# A minibinder against a Weeksellaceae carboxypeptidase regulatory-like domain-containing protein

The starting design is an 83-residue minibinder that lays its fifth strand alongside a strand of the target, a carboxypeptidase regulatory-like domain-containing protein from Weeksellaceae. All structures and binding effects here are computed predictions, not experimental results.

Target sequence: MKRLLLIFVLSLFSINSYAQSLSGKVRDTLIIRKYDRVLFEIKLKKINSEKEYFSTSDMDGNFRFSNIENGDYQFTINNEFYDKNIFLIKINGDTSLNIFVKKFCQYHENKTSVCPKCKSSQKVVPIFYGLTTLDFMKKNKKKYHFADCELSYCMPNWYCKRDRLEF

Starting binder sequence: MKEKLAKRFEKALEKLGYEVKVKPTDEEVDGGKYLAFDIELNGEEAKAYSPKPDSDSESDLKFSVYFPDGKVINYFLLKSLRQ

The predicted pose of the binder on its target:
């Protein structure tokens, strides 16, 4: 009796293609710790369908969708100060996500020491941030471009001496 | 490996409704930690970057598309959400 009921219940879960939930948390991880409270606009769009679901995260980044169908979805997280994130996901059962997002920074795409203007790294040096002495600067003037000691989440990494360009 | 990744990106973006072409490049990025691609999305040319995957081609993938106007869109192929 109980095993037959259990098999029946498991069969219902295996063939049930709707009434799923998708929940999770959207987190902004920064090198410099700062309390940011933002709301993210979140959308699910079923592939090859007109079905869409909308949610907004709370102040802690938590979000939830209820009563969604199993299937393939475009899942989008959006806020004007952040990079846009688009997921191609398959939902098959109740699902939980932990998603990391980054604020937009014009210097994030500078993953190489190649100057975007002259297309060369020959005159490119790393930027040195922080307090220093005149002696250290003199000894290392060919190795670095010296900048202010102020730090933020969005700073250039490279300096092109030819183009006088931070990137 | 780059050709297989380019095909996976194309297939995923086509599923999302794009007309797309993805071609690997020889650009070295962040000491080889990233792979670079030329990409065309609905006729708009852009650059795409993906973290170099481990030897397991079944892992989740991320690629970031940088448009000439400065817009950035991150795309994710999440295999772990299938169950």
């Amino acid at each position: 009796m109980k095993r037959l009921l259990l098999i029946f219940v498991l069969s219902l879960f295996s063939i049930n293609s709707y009434a799923q939930s998708l929940s999770g948390k959207v987190r902004d991880t920064l090198i410099i710790r700062k309390y940011d409270r933002v709301l993210f606009e979140i959308k699910l769009k079923k592939i090859n369908s007109e079905k869409e679901y909308f949610s907004t995260s709370d102040m802690d980044g938590n979000f939830r969708f209820s009563n969604i169908e199993n299937g393939d979805y475009q899942f989008t997280i959006n806020n004007e100060f952040y990079d846009k994130n688009i997921f191609l996901i398959k939902i098959n059962g109740d699902t939980s996500l932990n998603i990391f997002v980054k604020k937009f920074c014009q210097y994030h795409e500078n993953k190489t020491s190649v100057c975007p203007k002259c297309k060369s790294s020959q005159k490119v040096v790393p930027i040195f941030y922080g307090l220093t002495t005149l002696d250290f600067m003199k000894k290392n003037k060919k190795k670095y471009h010296f900048a202010d000691c102020e730090l933020s989440y969005c700073m250039p990494n490279w300096y092109c001496k030819r183009d006088r360009l931070e990137f | 490996m780059k050709e297989k990744l380019a095909k996976r990106f194309e297939k995923a973006l086509e599923k999302l409704g794009y007309e797309v072409k993805v071609k690997p490049t020889d650009e070295e990025v962040d000491g080889g930690k990233y792979l670079a691609f030329d990409i065309e999305l609905n006729g708009e040319e852009a650059k795409a970057y993906s973290p170099k995957p481990d030897s397991d081609s079944e892992s989740d993938l991320k690629f970031s598309v940088y448009f000439p106007d400065g817009k950035v869109i991150n795309y994710f192929l999440l295999k772990s959400l299938r169950q």

The backbones of binder Asn74 and Phe76 hydrogen-bond to those of target Lys84, Ile86 and Leu88. Binder Ile73, Tyr75 and Leu77 cover the nonpolar side chains of target Ile86 and Leu88, and the following loop rests on target Ile89. The binder's first helix also reaches target Leu88, while binder Val29, Asp30 and Tyr34 meet a target loop at Lys111.

Each variant is made from and compared with the reference, the best design so far. Substitutions are always in the binder.

## Val29Ile and Tyr75Asn

The variant with Val29Ile and Tyr75Asn ranks far lower than the starting design and has no reliable pose. In the reference, binder loop residue Val29 touches target Lys111, and binder Tyr75 lies against target Ile86. Replacing that ring with a small polar amide probably uncovers nonpolar surface, though the extra bulk at position 29 may contribute.

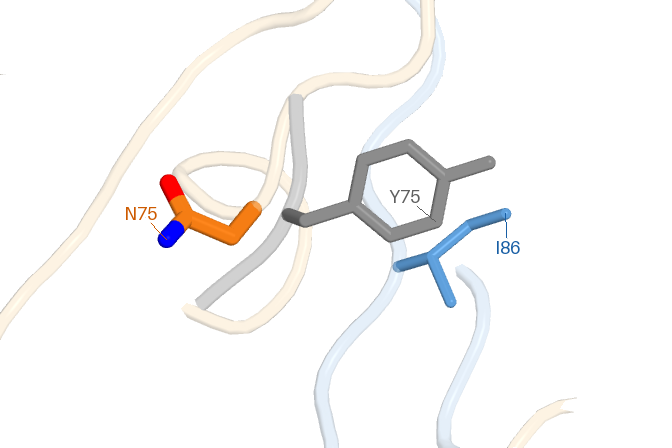
Tyr75Asn laid onto the reference pose near target Ile86, with the old side chain gray, the new one orange and the target blue. Dashes in these pictures mark polar contacts in a single prediction; some don't hold up in repeat predictions, and the text doesn't count them.

## Phe67Tyr and Phe76Pro

Together, Phe67Tyr and Phe76Pro are predicted to impair binding severely. Binder Phe67, in the fourth strand, has no stable target contact, whereas Phe76 pairs its backbone with target Ile86 and Leu88 and rests against target Asn85 and Phe87. Proline has no amide hydrogen to donate, so broken strand pairing is a likely reason that the variant cannot be placed with confidence.

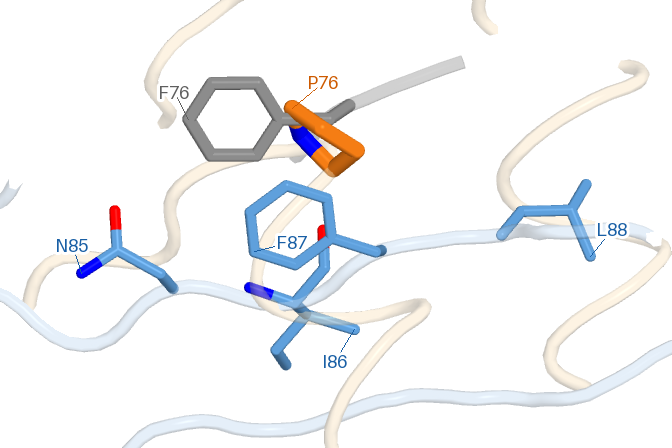
Phe76Pro laid onto the reference pose, beside target Asn85, Ile86, Phe87 and Leu88.

## Asn74Ile and Leu77Asp

Predicted affinity falls sharply with Asn74Ile and Leu77Asp, and the pose becomes uncertain. Isoleucine cannot reproduce the side-chain hydrogen bond from binder Asn74 to target Asn85. Aspartate puts a charge where binder Leu77 meets target Leu88, and it is also a poor strand former. Either change could be responsible.

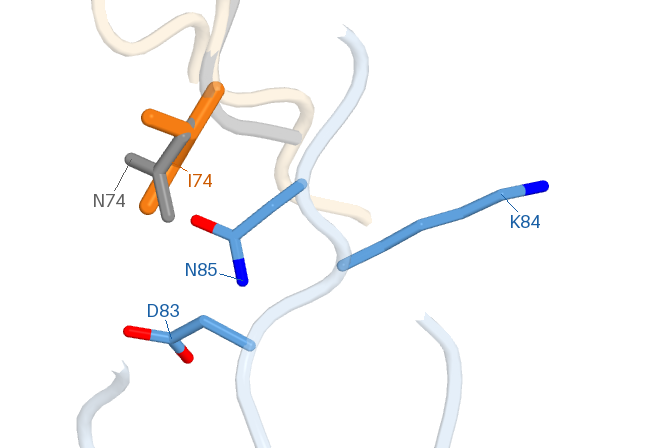
Asn74Ile superposed on the reference pose, with target Asp83, Lys84 and Asn85.

## Val72Gln and Tyr75Leu

Val72Gln with Tyr75Leu is predicted to be harmful. Binder Val72 only grazes target Asp83 and Lys84, while binder Tyr75 covers target Ile86. Both original residues favor strand conformations, so their replacement may loosen the pairing strand, but there is no dependable pose to check this against.

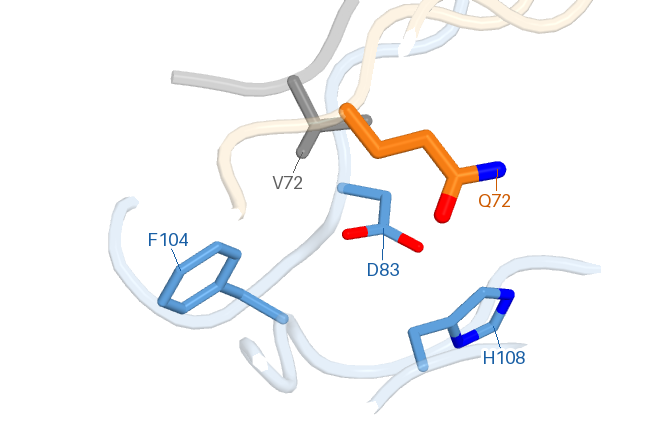
Val72Gln with target Asp83, Phe104 and His108.

## Tyr66Arg, Asn74Ile and Leu77Phe

Combining Tyr66Arg, Asn74Ile and Leu77Phe gives a variant that ranks much lower. In the reference, binder Tyr66 touches target Glu109 from the fourth strand, binder Asn74 hydrogen-bonds to target Asn85, and binder Leu77 meets target Leu88. The new contacts cannot be modelled reliably. Asn74Ile again accompanies a large loss, but again is not the only change.

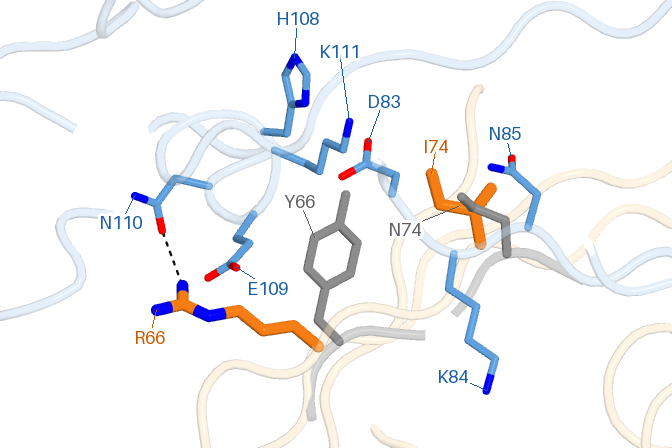
Asn74Ile and Tyr66Arg with target Asp83 to Asn85 and His108 to Lys111.

## Phe76Thr

Phe76Thr alone is predicted to improve binding, and this variant becomes the reference. Threonine keeps the backbone hydrogen bonds to target Ile86 and Leu88 and still touches target Phe87, but no longer Asn85. Binder Tyr66 shifts from target Glu109 to His108, binder Lys15 leaves target Ile47, and binder Asn74 loses its bond to target Asn85.

These contacts do not readily explain the gain. Threonine is beta-branched and favors an extended backbone, so it may support the pairing while fitting more easily than a large ring.

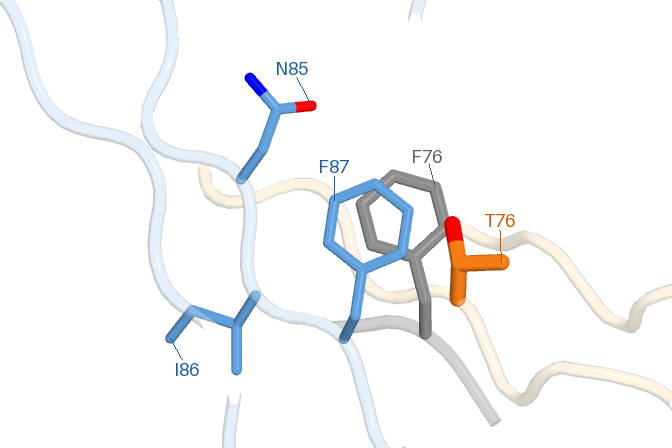
Phe76Thr beside target Asn85, Ile86 and Phe87.

## Tyr34His and Ile73Glu

The pair Tyr34His and Ile73Glu is predicted to be harmless but offers no gain, so it is not kept. Binder His34, in the second strand, touches target Lys111, which the tyrosine does not consistently do in this reference. Binder Glu73 retains the contact with target Ile86 and adds target Lys84, suggesting that this position can accept a polar residue.

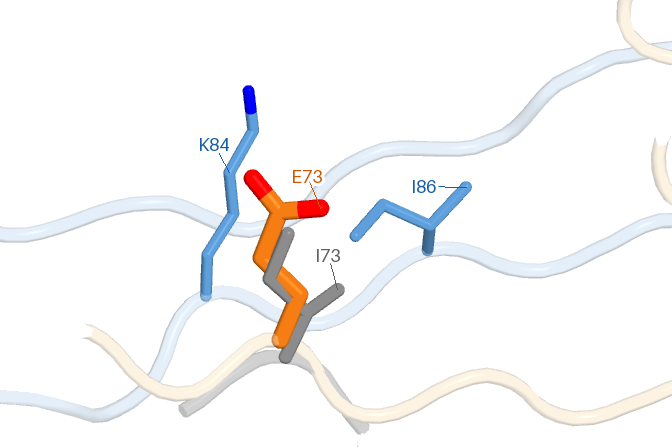
Ile73Glu with target Lys84 and Ile86.

## Lys15Arg

With Lys15Arg, predicted affinity falls. In the binder's first helix, both side chains form a salt bridge with target Asp72 and touch target Leu88, but arginine loses the lysine's packing against Asp72. The charge is unchanged, so the broader guanidinium group may simply fit less well.

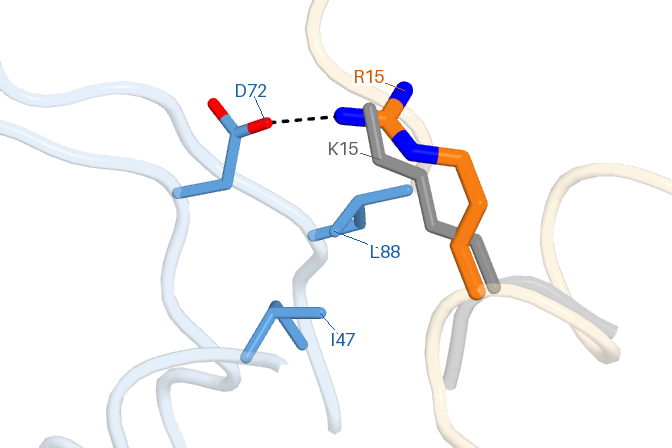
Lys15Arg near target Ile47, Asp72 and Leu88.

## Asn74Asp, Leu78Pro and Leu81Phe

Asn74Asp, Leu78Pro and Leu81Phe together are predicted to be very harmful, leaving no trustworthy pose. In the reference, binder loop residues Leu78 and Leu81 both touch target Ile89, and Leu78 also makes a backbone hydrogen bond to target Leu88. Proline could disrupt that bond, and binder Asp74 could be repelled by target Asp83. The effect of the phenylalanine cannot be separated from these.

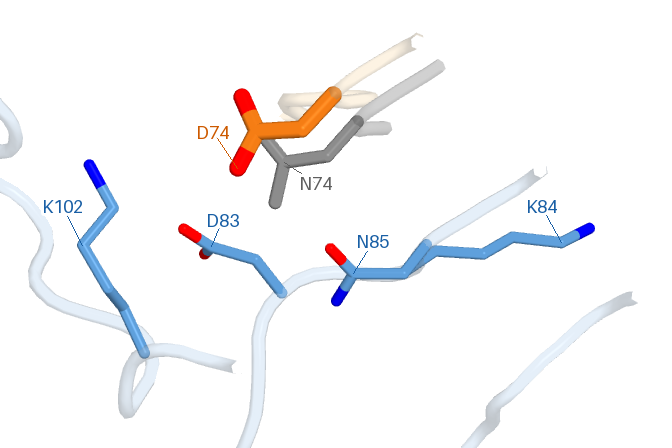
Asn74Asp with target Asp83, Lys84, Asn85 and Lys102.

## Lys15Gln, Asp30Gln and Leu81Pro

The variant carrying Lys15Gln, Asp30Gln and Leu81Pro ranks lower. Binder Gln15 still touches target Leu88 but replaces the salt bridge to target Asp72 with a hydrogen bond. Binder Pro81 meets target Thr95 instead of Ile89, and binder Gln30 merely brushes the loop around target Lys111. The lost charge pair and the altered nonpolar packing are both plausible costs.

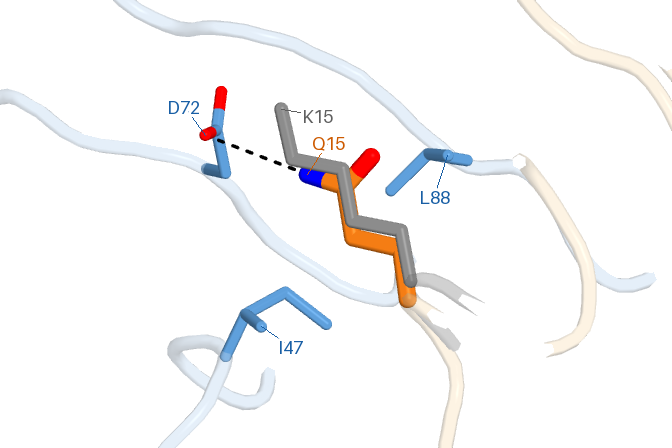
Lys15Gln near target Ile47, Asp72 and Leu88.

## Ser64Glu and Ser80Asn

Predicted affinity rises with Ser64Glu and Ser80Asn, and both carry forward. Binder Ser64, in the fourth strand, has no lasting target contact, but the longer, negatively charged glutamate forms salt bridges with target Lys102 and Lys111. Binder loop position 80 only skims target Lys90 before and after. The charge pairing is the likelier source of the gain, although it is not tested alone.

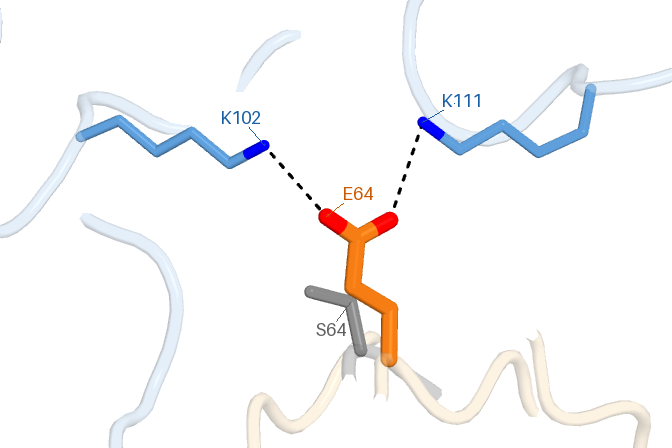
Ser64Glu with target Lys102 and Lys111.

## Ala12Thr and Leu16Arg

Ala12Thr and Leu16Arg are predicted to impair binding greatly, and no clear pose emerges. In the reference's first helix, Leu16 sits against target Gln74 and Leu88, and binder Ala12 lies just within reach of that leucine. Arginine probably brings charge into a nonpolar contact, while threonine adds bulk and suits a helix less than alanine does.

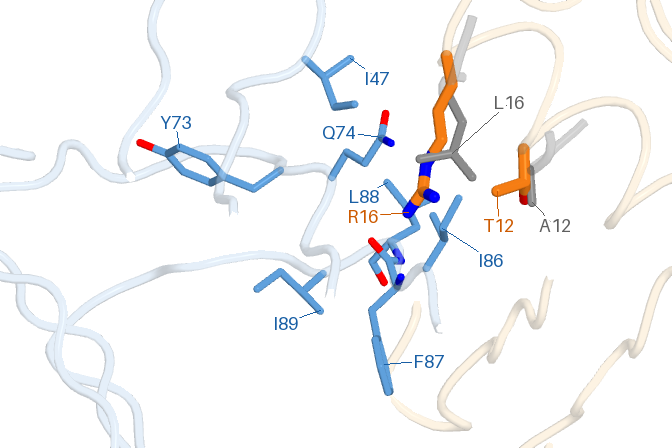
Leu16Arg and Ala12Thr laid onto the reference pose, with target residues including Ile47, Gln74 and Leu88.

## Tyr75Phe and Leu81Phe

With Tyr75Phe and Leu81Phe, the variant ranks higher and becomes the reference. Binder Phe75 stays on target Ile86, so that contact does not need the hydroxyl. Binder Phe81 keeps target Ile89 but exchanges target Thr95 and Leu97 for Ile47, Asp72 and Leu88. Binder Lys15 loses its contacts with the last two, including the salt bridge.

Binder Val72 and Asn80 also gain hydrogen bonds to the backbone of target Lys84 and Lys90, respectively. A ring over the largely nonpolar patch and a longer run of hydrogen bonds may outweigh the lost salt bridge, but the credit belongs to the pair.

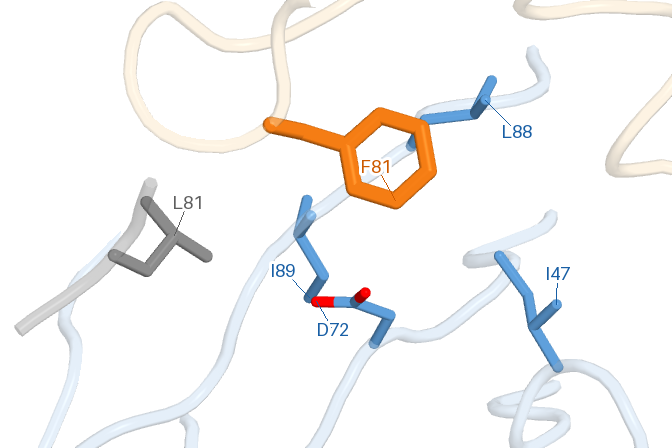
Leu81Phe with the previous binder laid onto the new pose, among target Ile47, Asp72, Leu88 and Ile89.

## Glu28Leu, Ile73Pro and Asn74Glu

Predicted affinity falls steeply for Glu28Leu, Ile73Pro and Asn74Glu, and the binder's placement is uncertain. Binder loop residue Glu28 has only a glancing contact with target Lys111. The other two sites are central: binder Ile73 covers target Ile86, and binder Asn74 pairs with target Lys84 and Ile86. Proline likely distorts this strand, and glutamate may be unfavorable near target Asp83.

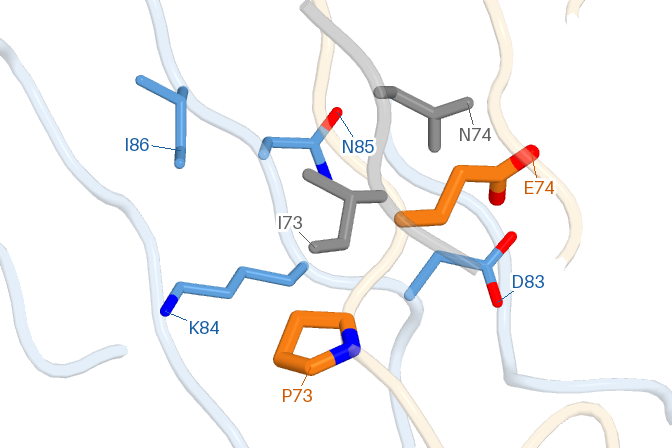
Asn74Glu and Ile73Pro superposed on the reference pose, beside target Asp83 to Ile86.

## Tyr49Arg

Tyr49Arg ranks about level with the reference and is not adopted. The tyrosine, in the binder's third strand, lightly touches target Lys111 and Thr112, whereas arginine finds no regular partner. Binder Glu27 loses its hydrogen bond to target Thr112, and binder Val29 and Tyr34 leave target Lys111, which suggests that these peripheral contacts contribute little.

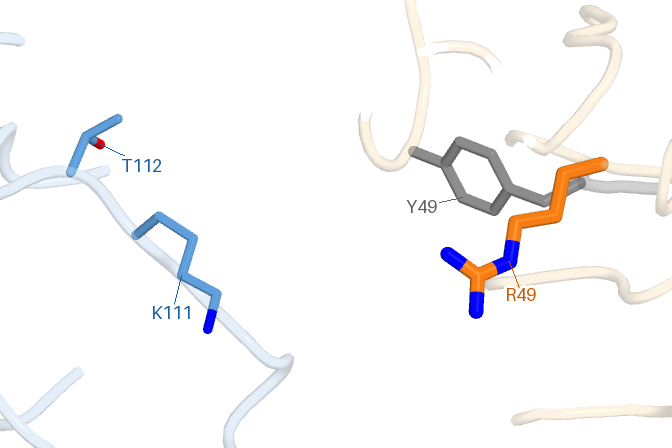
Tyr49Arg with target Lys111 and Thr112.

## Val72Phe and Phe75Leu

Val72Phe combined with Phe75Leu is predicted to impair binding. Binder Phe72 still touches target Asp83 but lacks the backbone hydrogen bond to target Lys84. Binder Leu75 remains on target Ile86, and binder Leu77 gains a contact with target Leu88. Shorter strand pairing or the missing ring at position 75 could account for the loss.

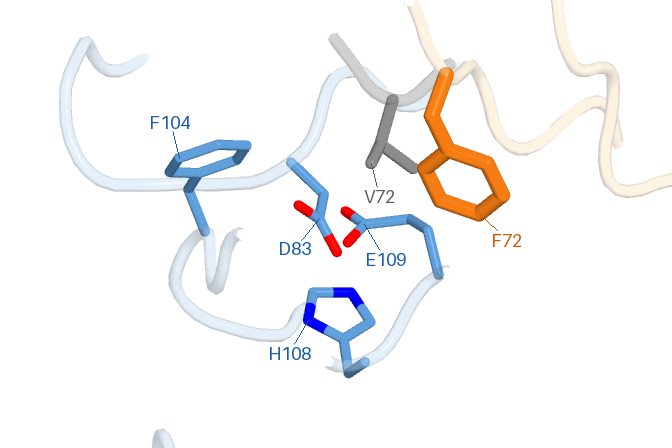
Val72Phe with target Asp83, Phe104, His108 and Glu109.

## Glu64Ser and Thr76Leu

The variant with Glu64Ser and Thr76Leu ranks far lower. Returning to serine removes the salt bridge to target Lys111. Binder Leu76 keeps the threonine's backbone bonds and its contact with target Phe87, but binder Leu78 loses its backbone bond to target Leu88. New contacts with target Ile47 and Lys90 do not compensate. Both charge pairing and strand geometry may be involved.

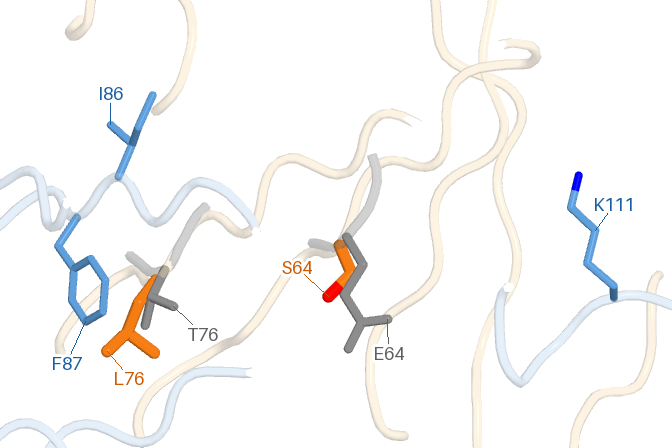
Thr76Leu and Glu64Ser with target Ile86, Phe87 and Lys111.

## Arg8Ile, Lys71Arg and Ile73Thr

Arg8Ile, Lys71Arg and Ile73Thr are predicted to be helpful as a set, and all three are kept. Binder Thr73 holds the contact with target Ile86 and adds target Lys84. Neither Ile8 in the binder's first helix nor Arg71 in its fifth strand contacts the target consistently. Threonine may suit this partly polar site while preserving beta-branching. However, glutamate makes the same contacts in an earlier variant without a gain, so contacts alone do not explain the result.

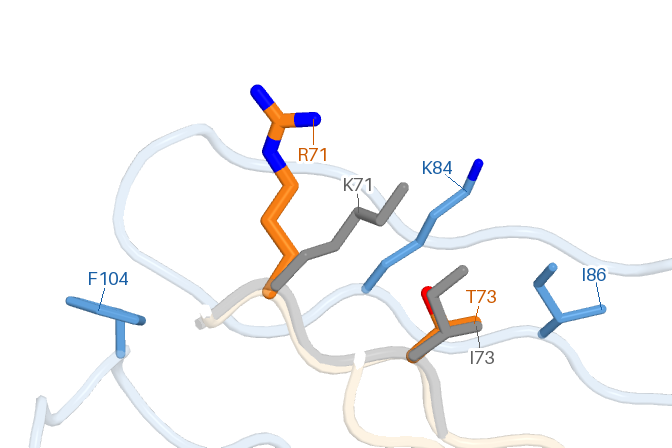
Ile73Thr and Lys71Arg with target Lys84, Ile86 and Phe104.

## The final design

This last variant is the best overall. It ranks far higher than the starting design, and its interface is predicted with confidence. It carries Arg8Ile, Ser64Glu, Lys71Arg, Ile73Thr, Tyr75Phe, Phe76Thr, Ser80Asn and Leu81Phe.

Final binder sequence: MKEKLAKIFEKALEKLGYEVKVKPTDEEVDGGKYLAFDIELNGEEAKAYSPKPDSDSESDLKFEVYFPDGRVTNFTLLKNFRQ

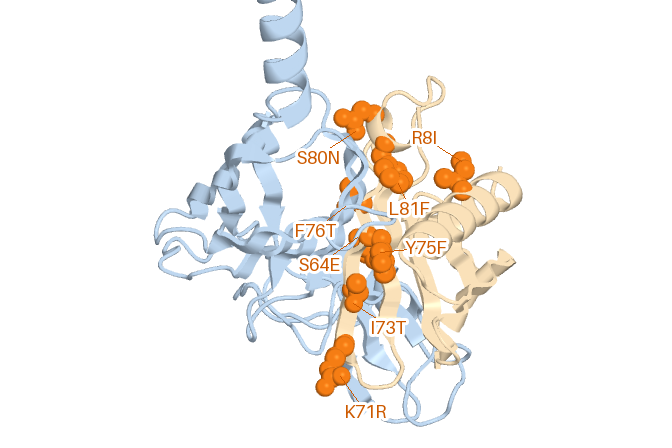
The final complex, with the target pale blue, the binder pale orange and side chains that differ from the start as orange spheres.

## What this target wants from a binder

The predictions favor an unbroken pairing with target Lys84, Ile86 and Leu88 through the backbone of binder positions 72, 74, 76 and 78. Threonine at 76 has the clearest support, as the only substitution that ranks higher on its own. The preferred designs also keep valine at 72, asparagine at 74 and leucine at 78, while position 73 accepts isoleucine, threonine or glutamate.

Around this strand, the predictions favor nonpolar cover for target Ile47, Ile86, Leu88 and Ile89, supplied by an aromatic ring at binder position 75, phenylalanine at 81 and leucine at 16. They also favor glutamate at binder position 64, within reach of target Lys111. Lighter contacts with that target loop appear dispensable.

The changes to avoid, mostly inferred from combined substitutions, are proline in the paired segment, charge at binder positions 16 and 77, loss of the ring at 75, and bulky side chains at 76. Where binder position 15 pairs with target Asp72, the predictions prefer lysine to arginine.